# Mutational analysis of a minibinder against an enoyl-CoA hydratase-related protein

A tryptophan marked the binding site on the target, an enoyl-CoA hydratase-related protein from Mycobacteriaceae. It lay on a β-strand beside a hydrophobic patch.

Target: MTESEFVSVRTAPEHPGIGTIALSRPPTNALTRQMYRELAQAAAEVSERDDIRVVIVYGGHEIFCTGDDLAELAELSADEMARSAGDRQAALTAVAELAKPTIAAITGYALGSGLELALAADWRVAGDNVKVGSPEILAGMIPGGGGTVRC

Starting 69-residue binder: SNNLDVEIYKDEDGDDDDERYTIIFFRIDEDGIEYEVGRMSVSKNDDLSDEQRDILDALIYVLELIEGQ

Folding the sequences together gives this model.
Amino acid sequence: MTESEFVSVRTAPEHPGIGTIALSRPPTNALTRQMYRELAQAAAEVSERDDIRVVIVYGGHEIFCTGDDLAELAELSADEMARSAGDRQAALTAVAELAKPTIAAITGYALGSGLELALAADWRVAGDNVKVGSPEILAGMIPGGGGTVRC
Amino acid sequence: SNNLDVEIYKDEDGDDDDERYTIIFFRIDEDGIEYEVGRMSVSKNDDLSDEQRDILDALIYVLELIEGQ
């Protein structure tokens, strides 16, 4: 596999036309600089593939994404921090500017930059037992209750 | 932005051959309050455009992913 380490594009014959950008960096899919670059690469891939007509962004069964990896940020120099912010902005912009319908499929939490990633999609969807909070209302809250989170 | 939050759920009926879904669309105002802007009842058996069918298929798959099924 020549694919990226933590962010991949997945397709399945059972779901023709659907391409999934999958985050997989246990336990919280916390975003490193590498993951931002991989996310931008995944966005470019789904944009150019003609077999993909609708895009899903998904973090797995447990959690969507809790935001920036704080351990990594603590180790960055000022110059590295500036480049990291650039990588973050490029990745979020690449998702937001996808010309294909894009749905964030949210489990557990979407916090900080993870919530910004969810907001980059055209639509955000949660199931009955999962809450998706706006940054202002539900950031940091434990999921509960049924239906879509309202802001 | 004009993008939307979406709730989808499978309607509770007894019909095995016509699974229907309710899709509810919300927008967020400047105060951060979501308000419903539309809803639809839809089935895979409905006469849908290609784009509508692609989006419905994706939303159903998303529901499956989120429900862990």
């Amino acid at each position: 596999m020549t694919e990226s380490e933590f962010v991949s594009v997945r397709t399945a014959p059972e779901h023709p036309g659907i391409g999934t950008i999958a985050l997989s960096r246990p336990p919280t899919n916390a975003l490193t600089r590498q993951m931002y670059r991989e996310l931008a690469q995944a966005a470019a891939e789904v944009s150019e593939r003609d077999d993909i007509r609708v895009v899903i962004v998904y973090g797995g069964h447990e959690i969507f994404c809790t935001g920036d990896d704080l351990a990594e940020l603590a180790e960055l120099s000022a110059d590295e921090m500036a480049r990291s912010a650039g990588d973050r902005q490029a990745a979020l912009t690449a998702v937001a500017e996808l010309a294909k319908p894009t749905i964030a499929a949210i489990t557990g939490y979407a916090l900080g930059s993870g919530l910004e990633l969810a907001l980059a999609a055209d639509w955000r969807v949660a199931g009955d037992n999962v809450k998706v909070g706006s940054p202002e209302i539900l950031a940091g809250m434990i999921p509960g209750g049924g239906g879509t989170v309202r802001c | 932005s004009n993008n939307l939050d979406v709730e989808i759920y499978k309607d509770e009926d007894g019909d095995d051959d016509d699974e229907r879904y309710t899709i509810i669309f919300f927008r967020i105002d400047e105060d951060g309050i979501e308000y419903e802007v539309g809803r639809m009842s839809v089935s895979k058996n409905d006469d849908l455009s290609d784009e509508q069918r692609d989006i419905l298929d994706a939303l159903i798959y998303v529901l499956e992913l989120i429900e862990g099924q």

Every structure and every effect on binding reported here came from computation, not experiment. The binder's first strand paired with target Asp122 and Arg124, flanking Trp123, while its helix covered the patch. Each design was made from, and compared with, the best so far (the incumbent). Mutations and numbered positions belong to the binder; three-letter names denote target residues unless marked otherwise.

(1) L4P/E7D/A58K replaced a strand-pairing leucine against Trp123, a glutamate grazing Arg150 and a helix alanine against Ile18 and Val54. The model expected binding to fall sharply. No reliable pose emerged. Proline lacks the amide hydrogen used in strand pairing, and lysine probably suited the hydrophobic patch poorly.

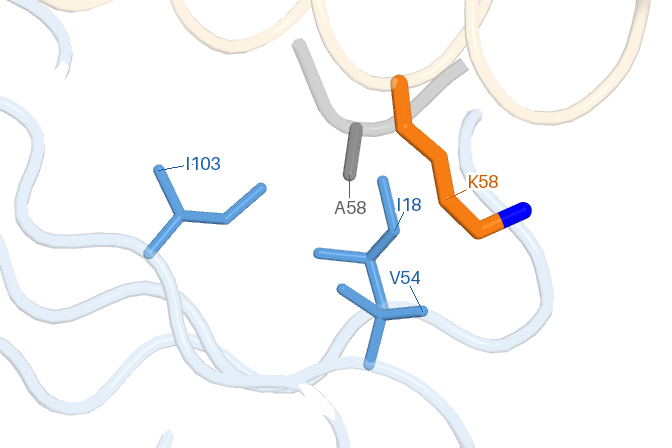
A58K beside Ile18, Val54 and Ile103, with the old side chain gray, the new orange and target residues blue. Each close-up shows one of several predicted models, with close polar atoms joined by dashes; the text follows the consensus of the predictions, so the two can differ.

(2) L4E/I8V/E34L changed the same leucine and two strand residues touching Val125 and Arg150. Predicted affinity was maintained, and the incumbent stayed. The new glutamate stopped packing against Trp123 but kept the backbone hydrogen bonds, which perhaps mattered more.

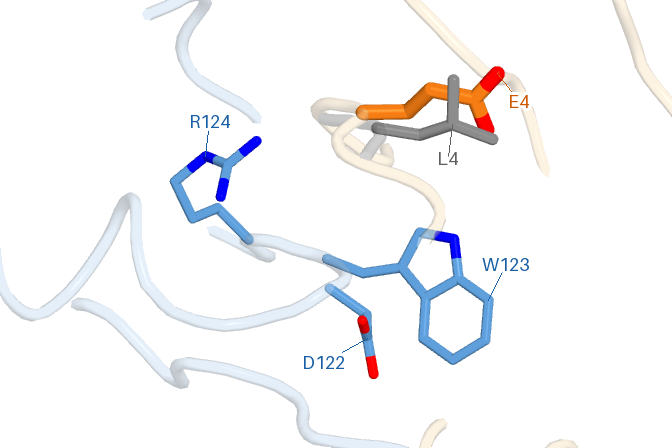
L4E beside Asp122, Trp123 and Arg124.

(3) L4E/E51R/V62A changed that leucine, a non-contacting helix glutamate and a helix valine against Ile56, Ile103, Ala105 and Val125. The design was predicted to bind better and became the incumbent. Binder Glu4 now hydrogen-bonded to Trp123, binder Phe25 met the same ring, and binder Arg51 grazed Pro101. The alanine retained only Val125, possibly letting the helix settle more comfortably, although no mutation was isolated.

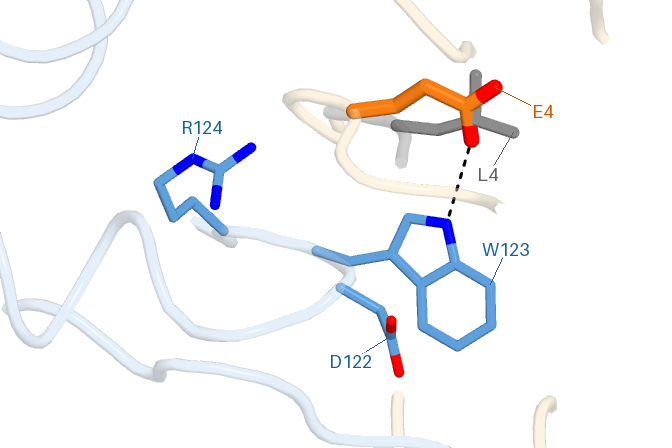
L4E with Asp122, Trp123 and Arg124.

(4) A62L/E67Y replaced the alanine against Val125 and a non-contacting helix glutamate. Modelled binding deteriorated greatly. Leucine reached Ile56, Ile103 and Ala105, but the binder shifted and lost both newly gained Trp123 contacts. The added bulk probably displaced the helix.

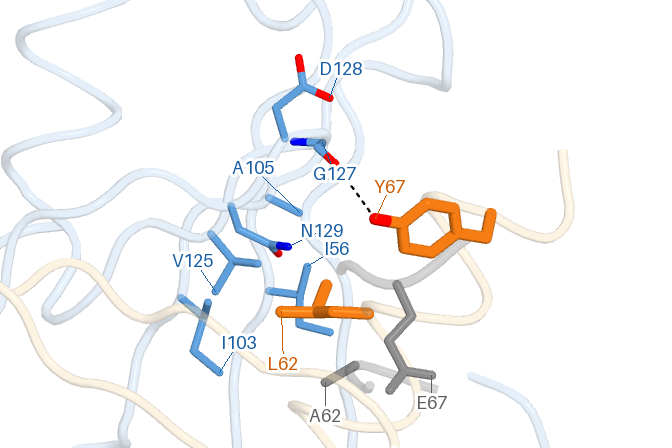
A62L/E67Y among Ile56, Ile103, Val125 and Asn129.

(5) D29F/I55V/L65V altered a non-contacting strand aspartate and two helix residues: isoleucine against Pro101 and Trp123, and leucine against Ile56 and Tyr58. This binder was predicted to grip less well. The pose moved and position 65 lost Ile56, suggesting that valine was too short there.

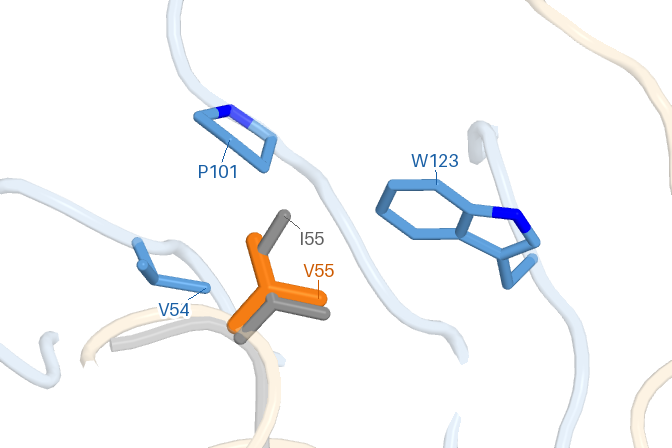
I55V beside Val54, Pro101 and Trp123.

(6) N3H/D5Q/D54Q replaced a loop asparagine hydrogen-bonded to Leu119 and Arg124, and aspartates salt-bridged to Arg124 and Arg53. Computed binding went down steeply. Those bonds vanished, along with some neighbouring packing, presumably because neutral glutamines could not complement the arginines' charges and histidine fitted poorly.

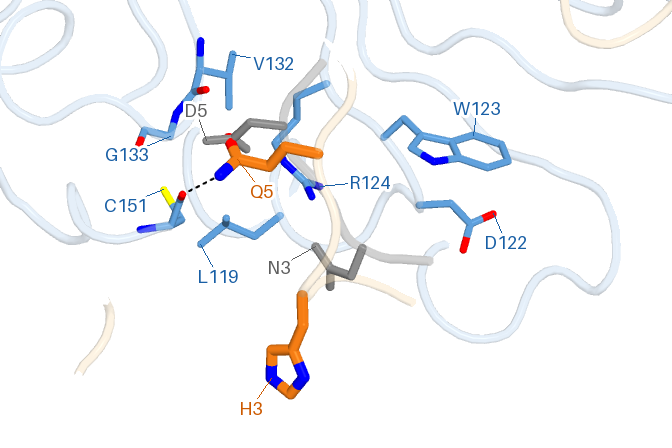
N3H/D5Q near Leu119, Trp123 and Arg124.

(7) E4V/V6A/A58L changed the glutamate bonded to Trp123, a strand valine against Trp123 and Val125, and the alanine against Ile18 and Val54. The model expected a large fall in binding. Leucine reached more of the patch, but both strand positions lost their original backbone pairing, which probably outweighed that gain.

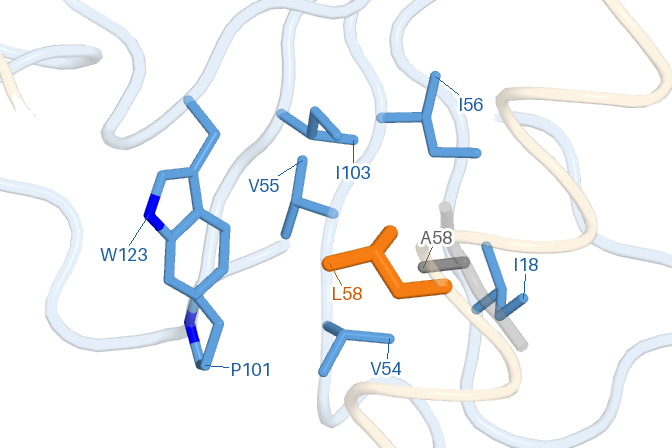
A58L among Val54, Ile56, Pro101 and Ile103.

(8) E4Q/Y61R/I66V altered that glutamate, a helix tyrosine against His15, Ile18 and Ile56, and a helix isoleucine contacting Ala105, Thr107 and Val125 through Gly127. Predicted affinity worsened. Arginine added a hydrogen bond to His15, apparently too little to offset losing the Trp123 bond at position 4 and Val125 at position 66.

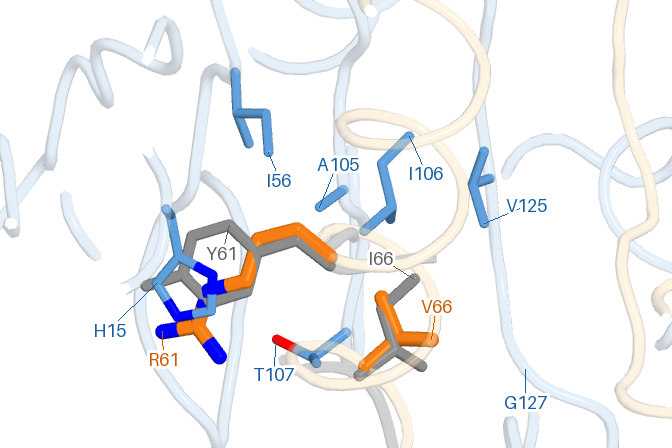
Y61R/I66V near His15, Ile56, Ala105 and Val125.

(9) E4M/F25E replaced two strand partners of Trp123. Modelled binding was worse than the incumbent's. Methionine lost the strand pairing and the Trp123 bond, while the new glutamate made no lasting contact. A carboxylate was probably a poor substitute for aromatic packing.

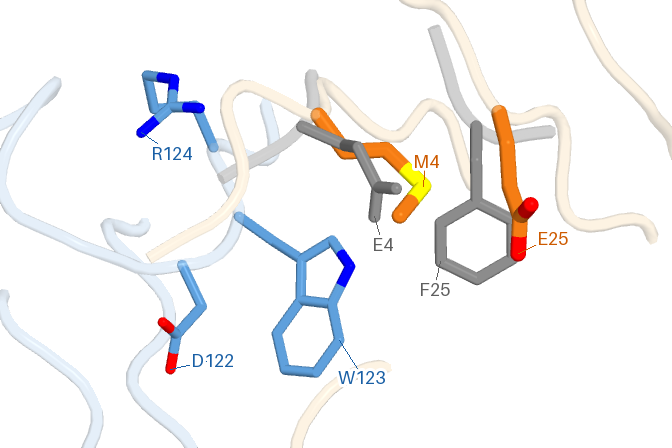
E4M/F25E beside Asp122, Trp123 and Arg124.

(10) D29E/D57I/A58G changed a non-contacting aspartate, a helix aspartate grazing Ile18 and the alanine against Ile18 and Val54. Predicted binding deteriorated. Isoleucine rested against Ile18 and glycine made only light contacts. The binder shifted and its Glu4 lost the Trp123 bond, a plausible cause.

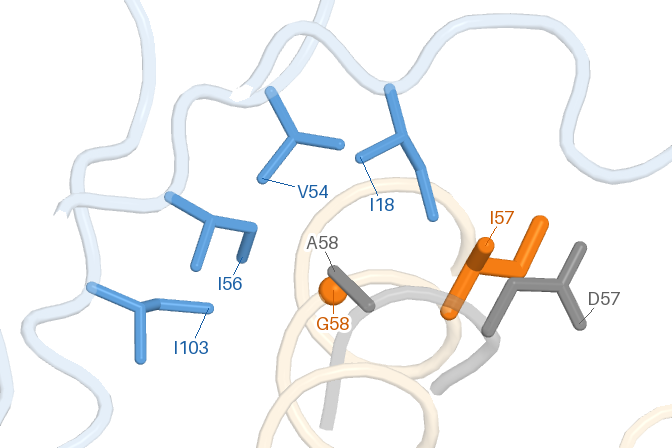
D57I/A58G near Ile18, Val54, Ile56 and Ile103.

(11) E4M/L59Y replaced the glutamate bonded to Trp123 and a helix leucine against Ile103. The modelled grip was far weaker. Both new side chains reached Trp123, but the pose moved and position 4 again lost its strand pairing, for which extra packing seemingly could not compensate.

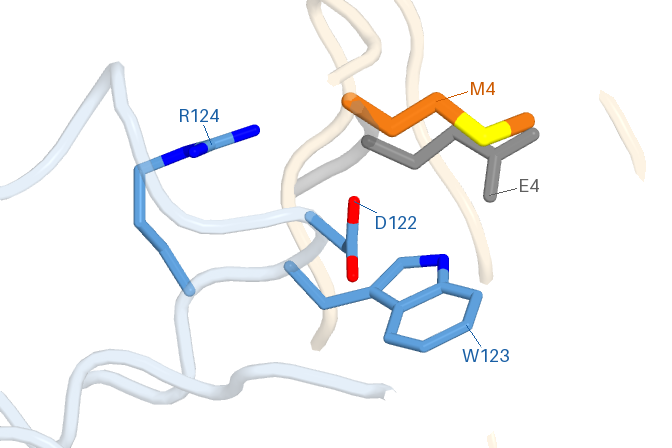
E4M beside Asp122, Trp123 and Arg124.

(12) N2P/A58G changed a loop asparagine against Trp123 and the alanine against Ile18 and Val54. Predicted binding went up, making this the incumbent. Proline contacted both Asp122 and Trp123 and may have stiffened the loop leading into the strand. Glycine only skimmed the patch and had also appeared in design 10, so its contribution remained uncertain.

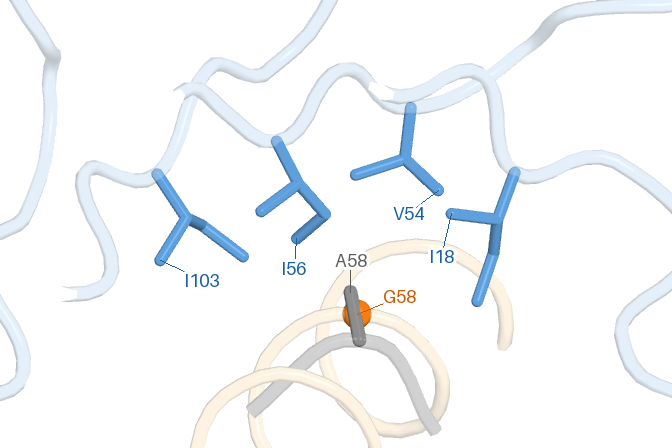
A58G near Ile18, Val54, Ile56 and Ile103.

(13) E7K/E34L/L63Y altered a non-contacting strand glutamate, another brushing Gly140, Ile142 and Cys151, and a helix leucine grazing Val125. The model expected binding to fall. Lysine salt-bridged to Asp128 and position 34 gained a backbone bond to Val149, but binder Ile66 lost Gly127. The new contacts may have drawn the binder out of position.

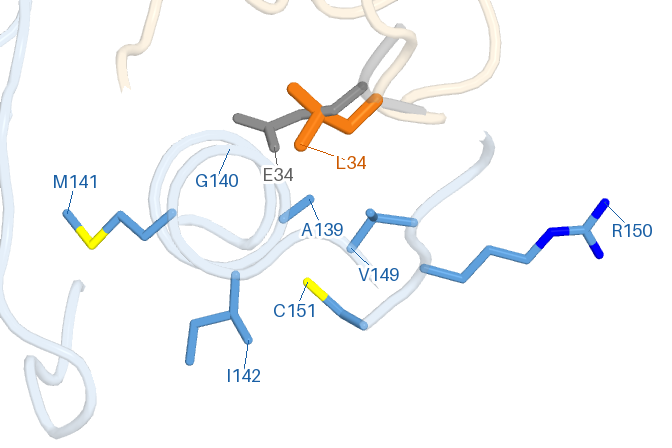
E34L near Gly140, Ile142, Val149 and Cys151.

(14) E34L/I55G/G58A changed the glutamate near Gly140, the isoleucine against Pro101 and Trp123, and the glycine skimming the patch. Computed affinity worsened. Alanine regained Ile18 and Val54, but position 55 lost its contacts. Glycine there probably left a gap and loosened the helix.

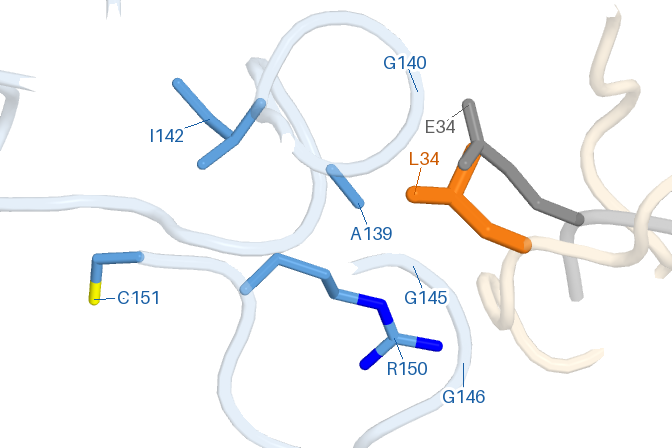
E34L near Ala139, Gly140 and Ile142.

(15) E7K/D47N/L63Y replaced two non-contacting acidic residues, in a strand and a loop, and the leucine grazing Val125. Predicted binding was worse than the incumbent's. None gained a contact, leaving the cause unclear, although the pose shifted and binder Ile66 lost Gly127, as in design 13, which shared E7K/L63Y.

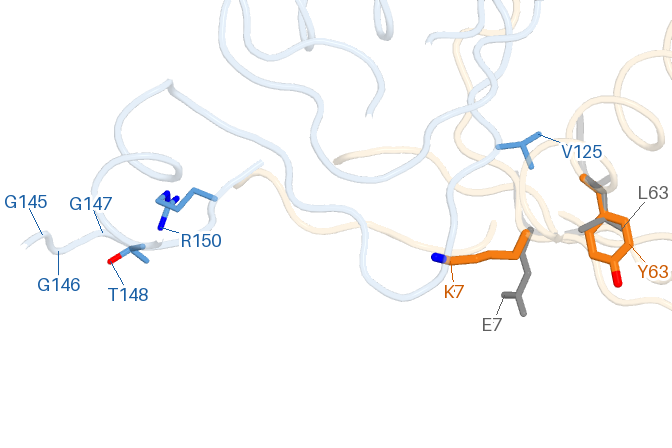
E7K/L63Y with Val125, Thr148 and Arg150.

(16) D5E/I8V/G32D altered three strand residues: the aspartate salt-bridged to Arg124, an isoleucine grazing Val125 and a non-contacting glycine. Modelled binding deteriorated severely. The salt bridge disappeared, as did the Asp122 contacts of positions 2 and 3. Since glutamate preserved the charge, side-chain length probably mattered at position 5.

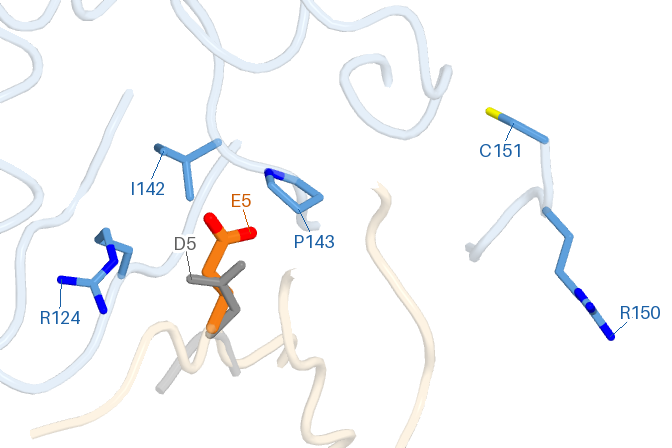
D5E with Arg124, Ile142 and Arg150.

(17) E34F/L65E/I66T replaced the glutamate near Gly140, the leucine against Tyr58 and the isoleucine beside Ala105 and Val125. This binder was predicted to grip far less well. It adopted a different pose, with positions 65 and 66 against Pro16. Polar side chains likely failed to anchor the helix end.

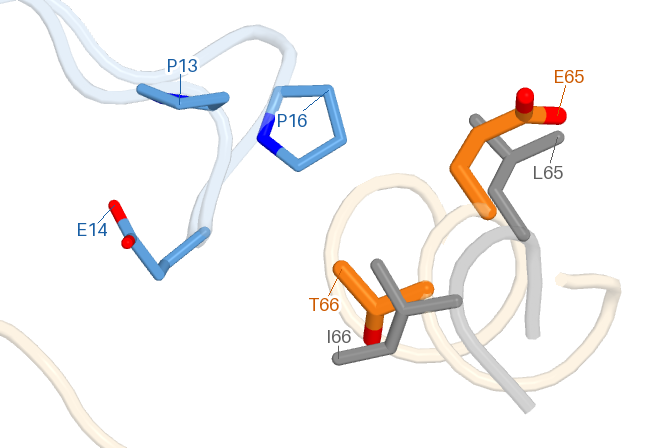
L65E/I66T near Pro13, Glu14 and Pro16, with the old binder superimposed on the new pose.

(18) I28L/E34Y/A62I changed a strand isoleucine against Cys151, the glutamate near Gly140 and the alanine against Val125. Computed binding went down sharply. Position 62 gained Ile56, Ile103 and Ala105, while position 28 lost Cys151 and positions 2 and 3 lost Asp122. As in design 4, bulk beneath the helix seemed to disturb contacts elsewhere.

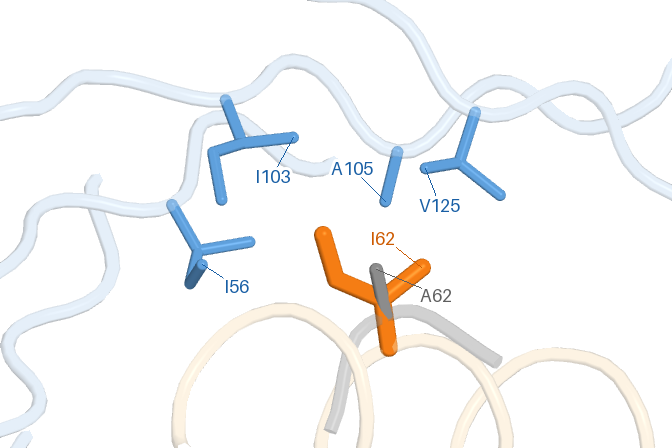
A62I among Ile56, Ile103, Ala105 and Val125, with the old binder superimposed on the new pose.

Design 12 was the best overall, carrying N2P/L4E/E51R/A58G/V62A. It was predicted to bind better than the starting binder, with a confidently modelled interface.

Final binder: SPNEDVEIYKDEDGDDDDERYTIIFFRIDEDGIEYEVGRMSVSKNDDLSDRQRDILDGLIYALELIEGQ

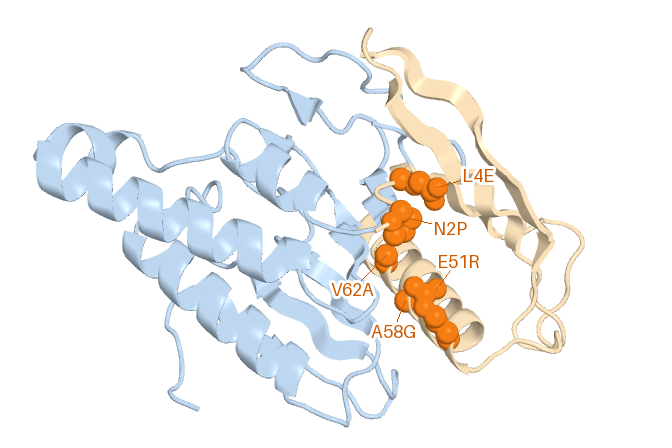
The final complex, with the target pale blue, the binder pale orange and the mutated side chains as orange spheres.

The predictions favored a binder that paired its backbone with Asp122 and Arg124 through positions 3, 4 and 6. Trp123 was best surrounded by binder Pro2, Val6, Phe25 and Ile55, with a hydrogen bond from binder Glu4. Arg124 was suited by binder Asn3 and the short, acidic Asp5, and Arg53 by binder Asp54. Along the helix, the preferred pattern was small residues at 58 and 62, aliphatic ones at 55, 59, 65 and 66, and tyrosine at 61. Because mutations were tested in groups, these preferences remained inferences. The predictions disfavored proline within the pairing strand, bulk at 58 or 62, polar residues at 65 and 66, and extra packing gained at the expense of strand pairing.